Binding a CheY-like receiver domain: a nanobody design, edit by edit

Our target was a CheY-like receiver (REC) domain from Parafilimonas, and our binder was a nanobody, numbered sequentially along the chain.

The target sequence: MPVFKKALFVDDDVIAINISERLLTFNGFAEEVVAKTDGEQAKAFLLHNKADLPDIIFVDLYMSIMSGVEFIKWLNTWQAKENLHVPVYVLSSSMSIDDFNLVSKHQISGYIVKPLTSGHLKEITTKHANKLHHFLKLY

The starting binder: QVQLQESGGGLVQPGGSLRLSCAASGSISSAYLVGWYRQPPGKQREWVATIYSDGLLLYADSVKGRFAISRDNAKNTVYLQMNDLKPEDTAVYYCNALRNNILSWGQGTQVTVSS

Computed backbone of the complex, before any changes:
């Protein structure tokens, strides 16, 4: 039984998307993975699916059309306005202070150096044990 | 995961000093970084200072030379010494810690700089 019903994965790297989708589903982390290749597509998805939002969001820091930073800024403002609390995990190629500080002032749940691993998924599952309890009660 | 609690906020006159504390329930020395942020009234949260596990210190330009971040591993606490305080430093101050790829935030402590 998956830990989450739906995960949103935002990355303009199609290979990373494919690998991550398999990782999330085969580890029983998410029942459904929605992948978007830029921040504008992710934003549009969230705005048009308010009745069925993802339970967790992964977003790459650097993307060409709408960057991860721009998306996170919008997402934080939108979530505050709508009283939403979807956890957001930032994916980055490095742990440099310059990269981390681009997003550190925003409400993010974590910051992960790529590649995403089953170990990272276990850490995230442990962090969100309260939400896991809620999902189990529904089943 | 690390639970964080800020303390040391309060009302202070311009030019005054305060020391904020960020106490951790887990080992703070294992955190990759610990940061201080502030949210002024009606504004978005902004970065103030960061201390890395290796001791590297970084500051926002607006506080450089007035604020100092430090860590006491024995007390499992990170401090923000704030000197020469100005009315624009008025904000709720938060600490966070990145440990095992998970970011944890404290609840915040109010700092008010007013005569």
């Amino acid at each position: 039984m998956p830990v989450f019903k739906k995960a949103l994965f935002v990355d303009d790297d199609v290979i990373a998307i494919n690998i991550s989708e398999r990782l999330l589903t085969f580890n029983g982390f998410a029942e459904e993975v929605v992948a978007k290749t830029d921040g504008e597509q992710a934003k549009a998805f969230l705005l048009h699916n308010k009745a069925d939002l993802p339970d967790i969001i992964f977003v790459d820091l650097y993307m060409s059309i709408m960057s991860g930073v721009e998306f996170i800024k919008w997402l934080n403002t939108w979530q505050a306005k709508e009283n939403l609390h979807v956890p957001v995990y930032v994916l980055s190629s490095s742990m440099s202070i310059d990269d981390f500080n681009l997003v550190s002032k925003h409400q993010i749940s974590g910051y992960i150096v790529k590649p995403l691993t089953s170990g990272h998924l276990k850490e995230i599952t442990t962090k969100h044990a309260n939400k896991l309890h809620h999902f189990l009660k529904l089943y | 995961q690390v639970q964080l609690q800020e303390s040391g906020g309060g009302l202070v006159q311009p030019g005054g000093s305060l020391r904020l504390s960020c106490a951790a329930s887990g080992s703070i020395s294992s955190a990759y970084l610990v940061g201080w942020y502030r949210q002024p009234p009606g504004k978005q949260r902004e970065w103030v200072a960061t201390i890395y596990s290796d001791g590297l210190l970084l500051y926002a330009d607006s506080v450089k030379g007035r604020f100092a971040i430090s860590r006491d591993n024995a007390k499992n606490t990170v401090y923000l010494q704030m000197n020469d305080l100005k009315p624009e430093d008025t904000a709720v101050y938060y600490c966070n810690a990145l440990r095992n790829n998970i970011l944890s935030w404290g609840q915040g402590t109010q700092v008010t700089v007013s005569s």

Everything here, structures and outcomes alike, was computed by a model judging its own predicted interfaces; nothing was measured, and whether any of these designs really binds is unknown.

The site on the target had a greasy middle and a polar rim. I97 and F100 sat on one helix, I124 on another, and Y89, Y111 and I112 on strands between them. Around these lay E123 and K127, and a loop running from S104 to S109. The starting binder laid its CDR3 across this surface. Its L98 packed on the target's M95, F100 and Y111, its I102 on Y89, I124 and K127, and its L103 on I108. The backbones of N101 and L103 hydrogen-bonded to those of target Y111 and S109. From CDR1 and CDR2, L33 touched F100, while Y52 and L58 touched I97.

The first candidate carried N100R + N101I, both in CDR3. It is predicted to stabilize the complex relative to the starting design, and it became the current lead. N100 had barely met the target's E123; R100 formed a salt bridge with it. N101 had hydrogen-bonded to E123 and packed on I112; I101 gave up that side-chain bond but packed on I112, H120, E123 and I124, keeping its backbone bond to Y111. Opposite charge at 100 and greater hydrophobicity at 101 may both have helped, but the pair was not separated.

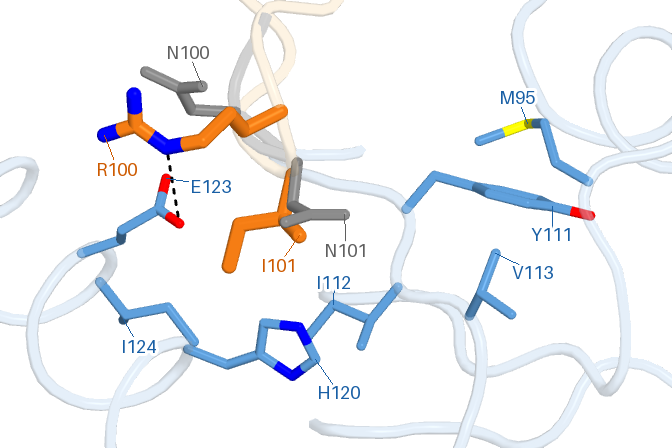
Close-up of N100R and N101I near target residues Y111, I112, H120, E123 and I124, with old side chains gray, new ones orange and the target blue. Each close-up shows one of several predicted models, with close polar atoms joined by dashes; the text counts only contacts that most of the models share.

Next came N96Y + I102V, again in CDR3. Predicted binding was strongly reduced, and the current lead stayed. In the lead, N96 only grazed the target's S104, while I102 packed on Y89 and K127. The model could not place this variant reliably, so its new contacts cannot be read. Valine is smaller than isoleucine and may have filled the space near Y89 less well, though the bulky Y96 could equally be to blame.

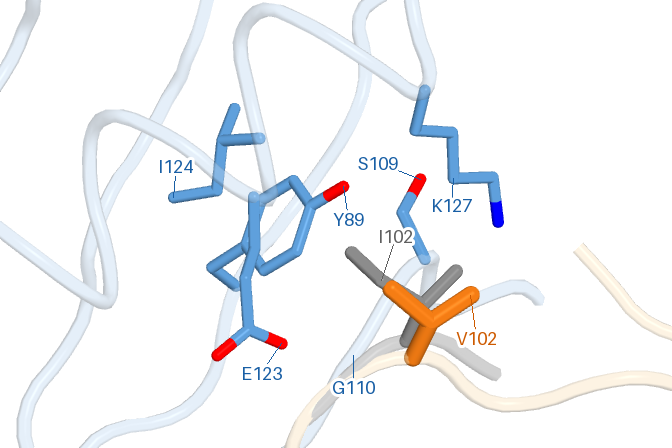
Close-up of I102V beside target residues Y89, E123, I124 and K127.

Another candidate joined L103S + S104A. It is predicted to be highly deleterious, so nothing was carried forward. The lead's L103 had packed on the target's F100 and I108, while S104 made only slight contact with K127. The variant's placement was again uncertain. The likelier problem is a small polar serine in place of a greasy leucine, but the edits were tested only together.

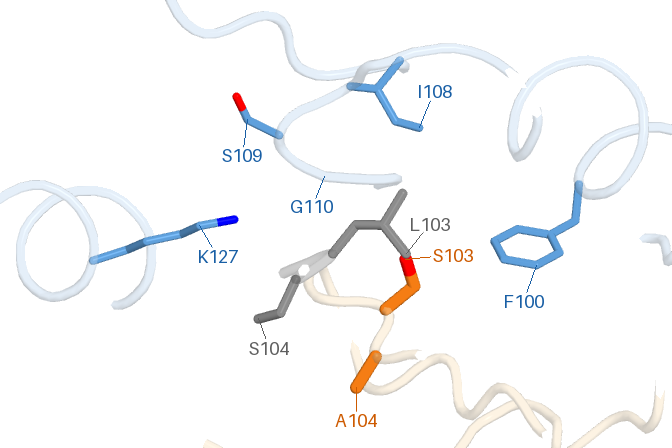
Close-up of L103S and S104A near target residues F100, I108, S109 and K127.

Then three edits arrived at once: Y32K in CDR1, L58A in CDR2 and L103I in CDR3. The modelled interface improved, and this became the current lead. K32 touched the target's M95 less than Y32 had, and A58 lost L58's contact with I97. I103, by contrast, packed on F100, I108, S109 and G110 and kept the backbone bond to S109. The wider contact at 103 is the plausible source of the gain, though the trial did not isolate it.

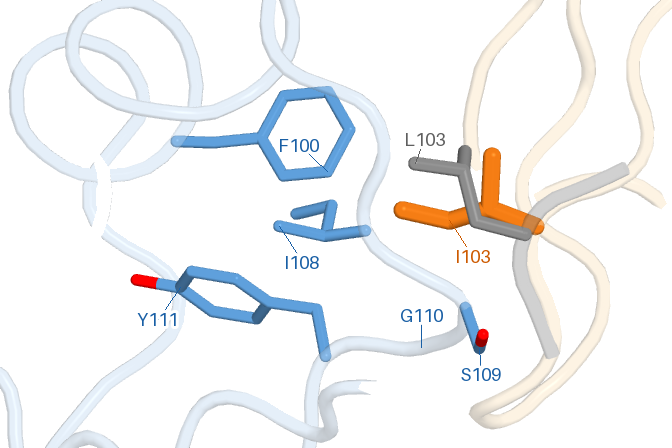
Close-up of L103I beside target residues F100, I108, S109 and G110.

The candidate with L98F + I101L is predicted to destabilize the complex severely, and the current lead was kept. L98 had packed on the target's M95, F100 and Y111, and I101 on I112, H120, E123 and I124. No trustworthy pose emerged for the replacements. Since both were still hydrophobic, lost greasiness is not the obvious cause; a poorer fit of shape is a possibility.

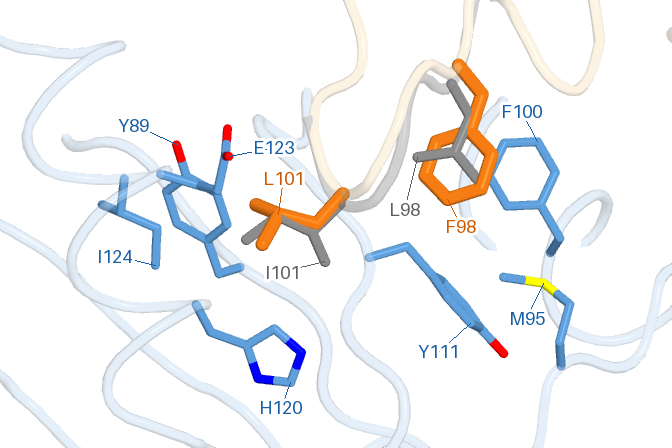
Close-up of L98F and I101L near target residues M95, F100, Y111, H120 and I124.

With L33F + I101R, predicted binding fell steeply, and the lead was unchanged. L33 had packed on the target's F100 from CDR1, while I101 sat against I112 and I124. The model gave no dependable pose for the new side chains. A charged arginine probably suited that greasy neighborhood badly, but the larger F33 may have contributed.

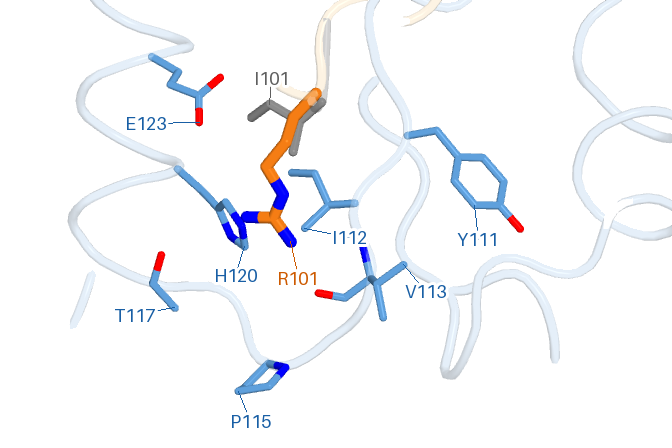
Close-up of I101R, laid onto the earlier design's pose, near target residues Y111, I112, H120 and E123.

R100N + I101N + I103L followed, all in CDR3. The modelled interface deteriorated sharply, and the current lead stood. N100 lost the salt bridge and only brushed the target's E123. N101 hydrogen-bonded to E123 but no longer packed on H120 or I124, and L103 kept I108 while losing F100. Less hydrophobic packing is a reasonable explanation, with its share among the three edits still open.

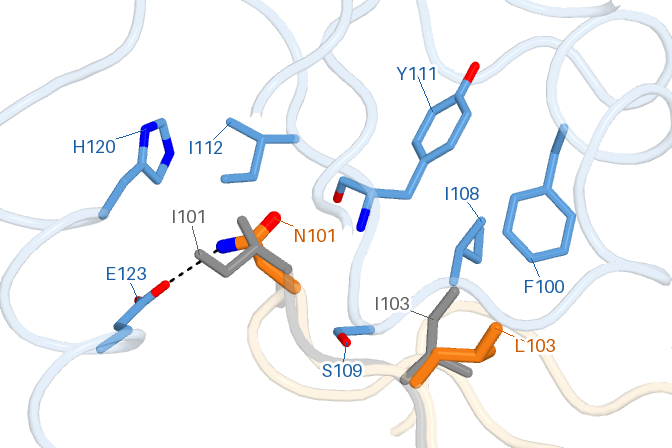
Close-up of I101N and I103L near target residues F100, I108, I112, H120 and E123.

The pair L98Y + I103A is predicted to be strongly deleterious, and it was not carried forward. L98 had covered the target's M95, F100 and Y111; I103 had covered F100, I108, S109 and G110. The variant was not confidently positioned. Alanine offers much less hydrophobic surface than isoleucine, which may explain part of the loss, but Y98 changed at the same time.

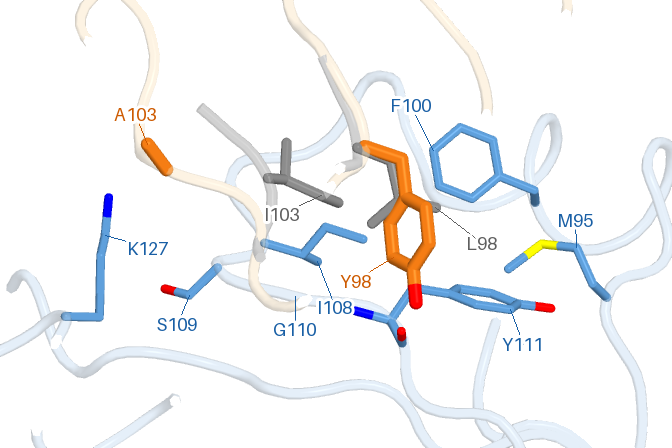
Close-up of L98Y and I103A, laid onto the earlier design's pose, near target residues M95, F100, I108 and Y111.

R100N + I103L left I101 in place. Predicted binding was essentially unchanged, and the current lead was retained. N100 exchanged the salt bridge for a hydrogen bond to the target's E123. L103 packed on I108 alone but held its backbone bond to S109, and the binder's R45 gained a hydrogen bond to Q107. These gains may have offset the losses. The comparison is also telling: adding I101N to this same pair had given the severe loss seen earlier, which points to I101 as important.

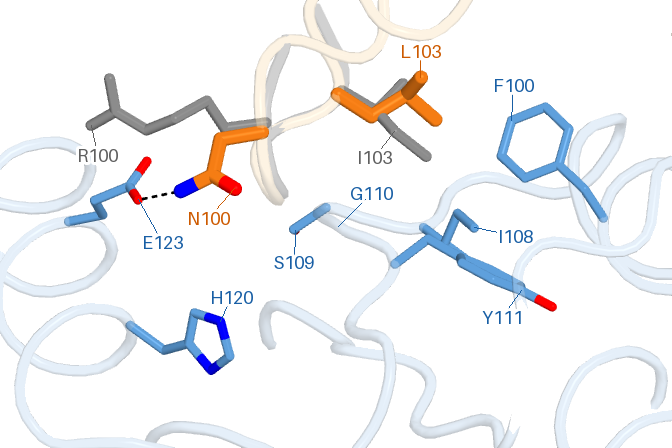
Close-up of R100N and I103L near target residues F100, I108, S109 and E123.

L98Q + R100A is predicted to destabilize the complex, and the lead stayed as it was. Q98 still packed on the target's F100 and hydrogen-bonded to the backbone of Y111, but lost its packing on M95. A100 barely reached E123, without a salt bridge. A polar side chain in a mostly greasy spot is one likely cost; the missing charge is another.

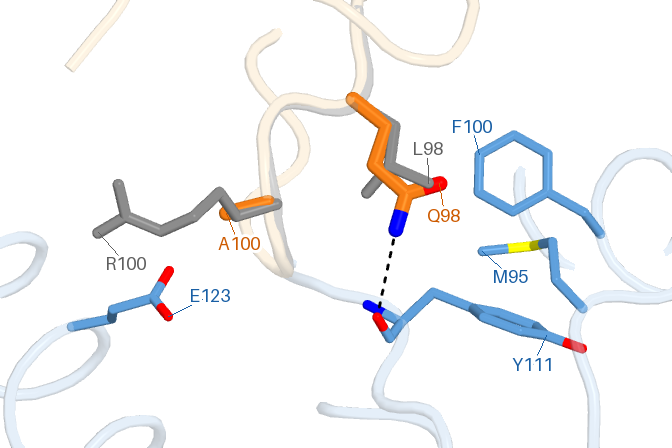
Close-up of L98Q and R100A near target residues M95, F100, Y111 and E123.

For R100N + I101N, predicted binding was reduced, and the current lead remained. N100 made only faint contact with the target's E123. N101 hydrogen-bonded to that residue and kept its backbone bond to Y111, but lost H120 and I124. The new polar bond apparently did not repay the lost hydrophobic packing.

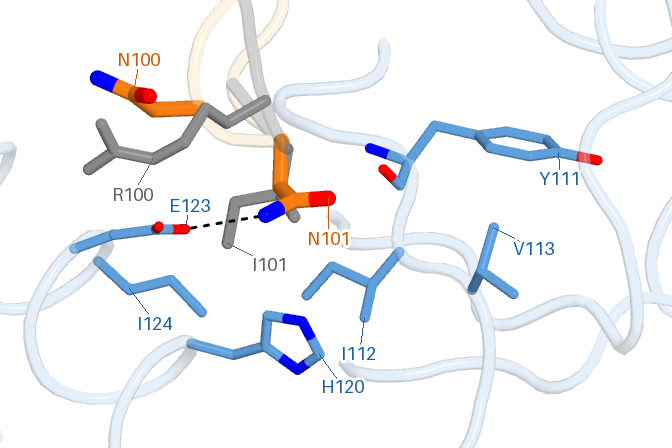
Close-up of R100N and I101N near target residues Y111, I112, H120, E123 and I124.

I101N + I103L is likewise predicted to be deleterious, and the lead was kept. N101 again swapped packing on the target's H120 and I124 for a hydrogen bond to E123, and L103 again lost F100. R100, though unedited, lost its salt bridge with E123. Reduced greasy contact fits the result, as it did for the previous candidate.

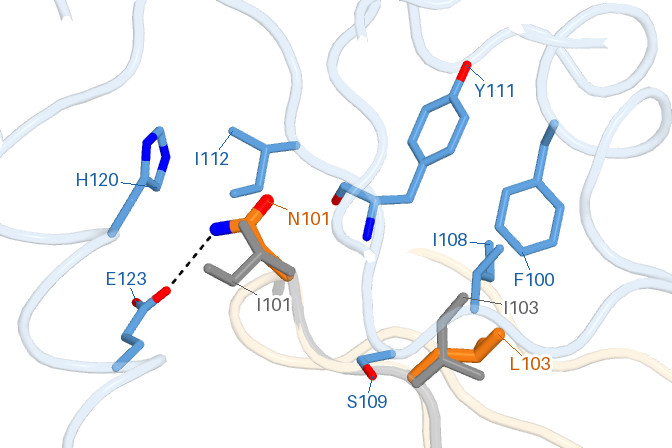
Close-up of I101N and I103L near target residues F100, I108, I112, H120 and E123.

The next set was Y52V + I101L + I102S. It is predicted to destabilize the complex badly, so the current lead held. V52 still packed on the target's I97, and L101 still reached I112, H120 and E123. S102, however, lost Y89 and only skimmed S109 and K127. Small, polar serine was probably a poor substitute for isoleucine there, although three positions had moved together.

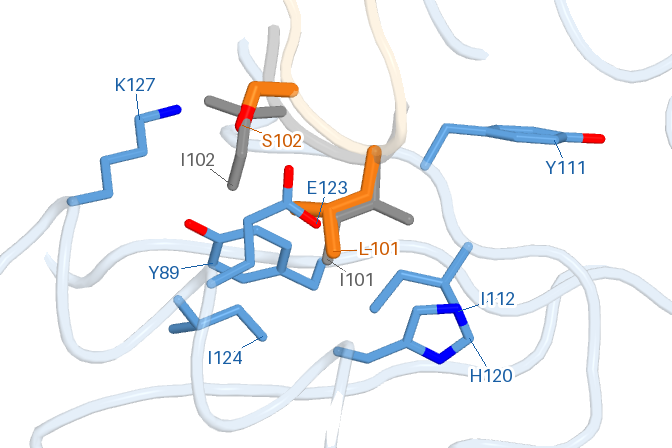
Close-up of I101L and I102S near target residues Y89, I112, H120, E123 and K127.

T50M + I102F paired CDR2 with CDR3. The complex is predicted to be more stable, and this became the current lead. T50 had barely met the target's N101; M50 packed on F100. F102 packed on Y89, E123, I124 and K127, more than I102 had reached. Larger hydrophobic side chains plausibly helped at both positions. The binder's R45, Y52 and N96 also gained hydrogen bonds to the target's backbone.

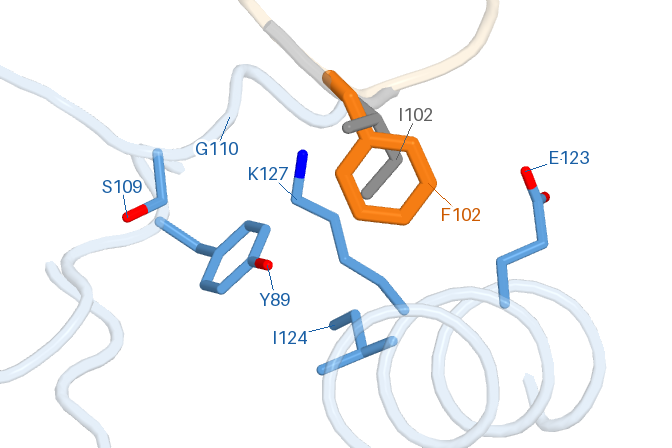
Close-up of I102F beside target residues Y89, E123, I124 and K127.

L33V + R100L came next, in CDR1 and CDR3. Predicted binding was greatly improved, and the pair was carried forward as the current lead. V33 still packed on the target's F100, while L100 lost the salt bridge and hardly touched E123. Y52 gained packing on M95, and I103 on S109. These modest contact changes do not account for so large a gain.

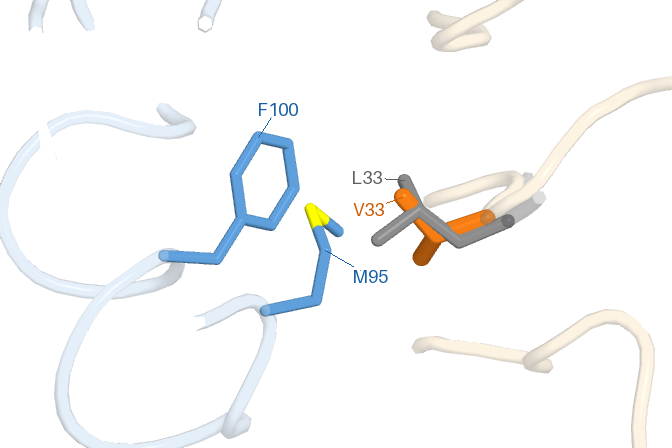
Close-up of L33V near target residues M95 and F100.

L100V + I101M + F102L is predicted to be severely deleterious, and the current lead stayed in place. I101 had packed on the target's I112 and I124, and F102 on Y89, E123, I124 and K127. The variant had no reliable pose. Losing the aromatic ring at 102 may have mattered, but the three edits cannot be told apart.

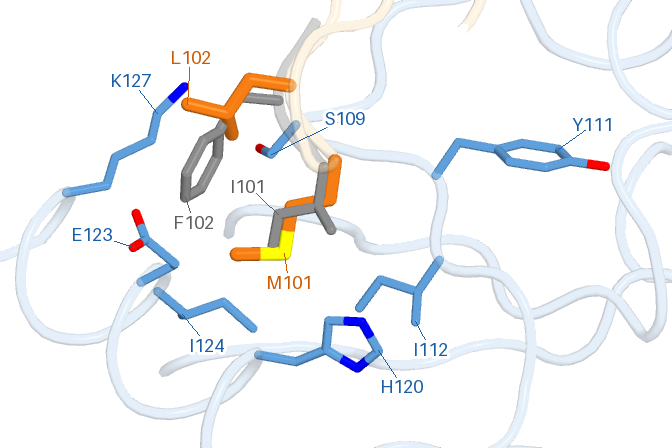
Close-up of I101M and F102L near target residues Y89, I112, E123, I124 and K127.

That closed the series, leaving the L33V + R100L candidate as the best overall, with predicted binding far better than the starting design's.

The final binder: QVQLQESGGGLVQPGGSLRLSCAASGSISSAKVVGWYRQPPGKQREWVAMIYSDGLLAYADSVKGRFAISRDNAKNTVYLQMNDLKPEDTAVYYCNALRLIFISWGQGTQVTVSS

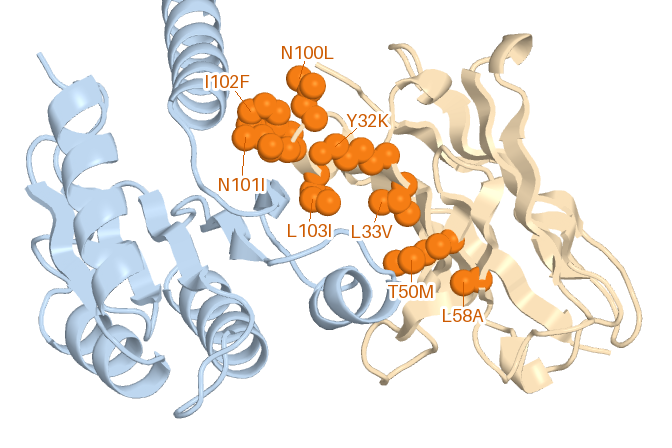
The whole final complex, target pale blue and binder pale orange, with the side chains that differ from the start as orange spheres.

So what does this target seem to want? The predictions favor a greasy CDR3 ridge. Position 101 carries the clearest lesson: isoleucine against I112 and I124, since asparagine cost predicted binding even when its companion edits alone were neutral. Leucine, methionine and arginine there also appeared only in losing sets. At 102, the predictions favor a large hydrophobic side chain, with phenylalanine in the best design; valine, serine and leucine all came in losing combinations. At 103, isoleucine or leucine looks acceptable, while serine and alanine are best avoided. Leucine at 98 was never bettered by phenylalanine, tyrosine or glutamine, though each was tried with a partner.

Around that ridge, valine at 33 and methionine at 50 suit the surface near F100, again with shared credit. A salt bridge to E123 looks optional, because the best design does without it. The backbone pairing with Y111 and S109 is worth preserving, and the predictions advise against trading buried hydrophobic contact for a single polar bond.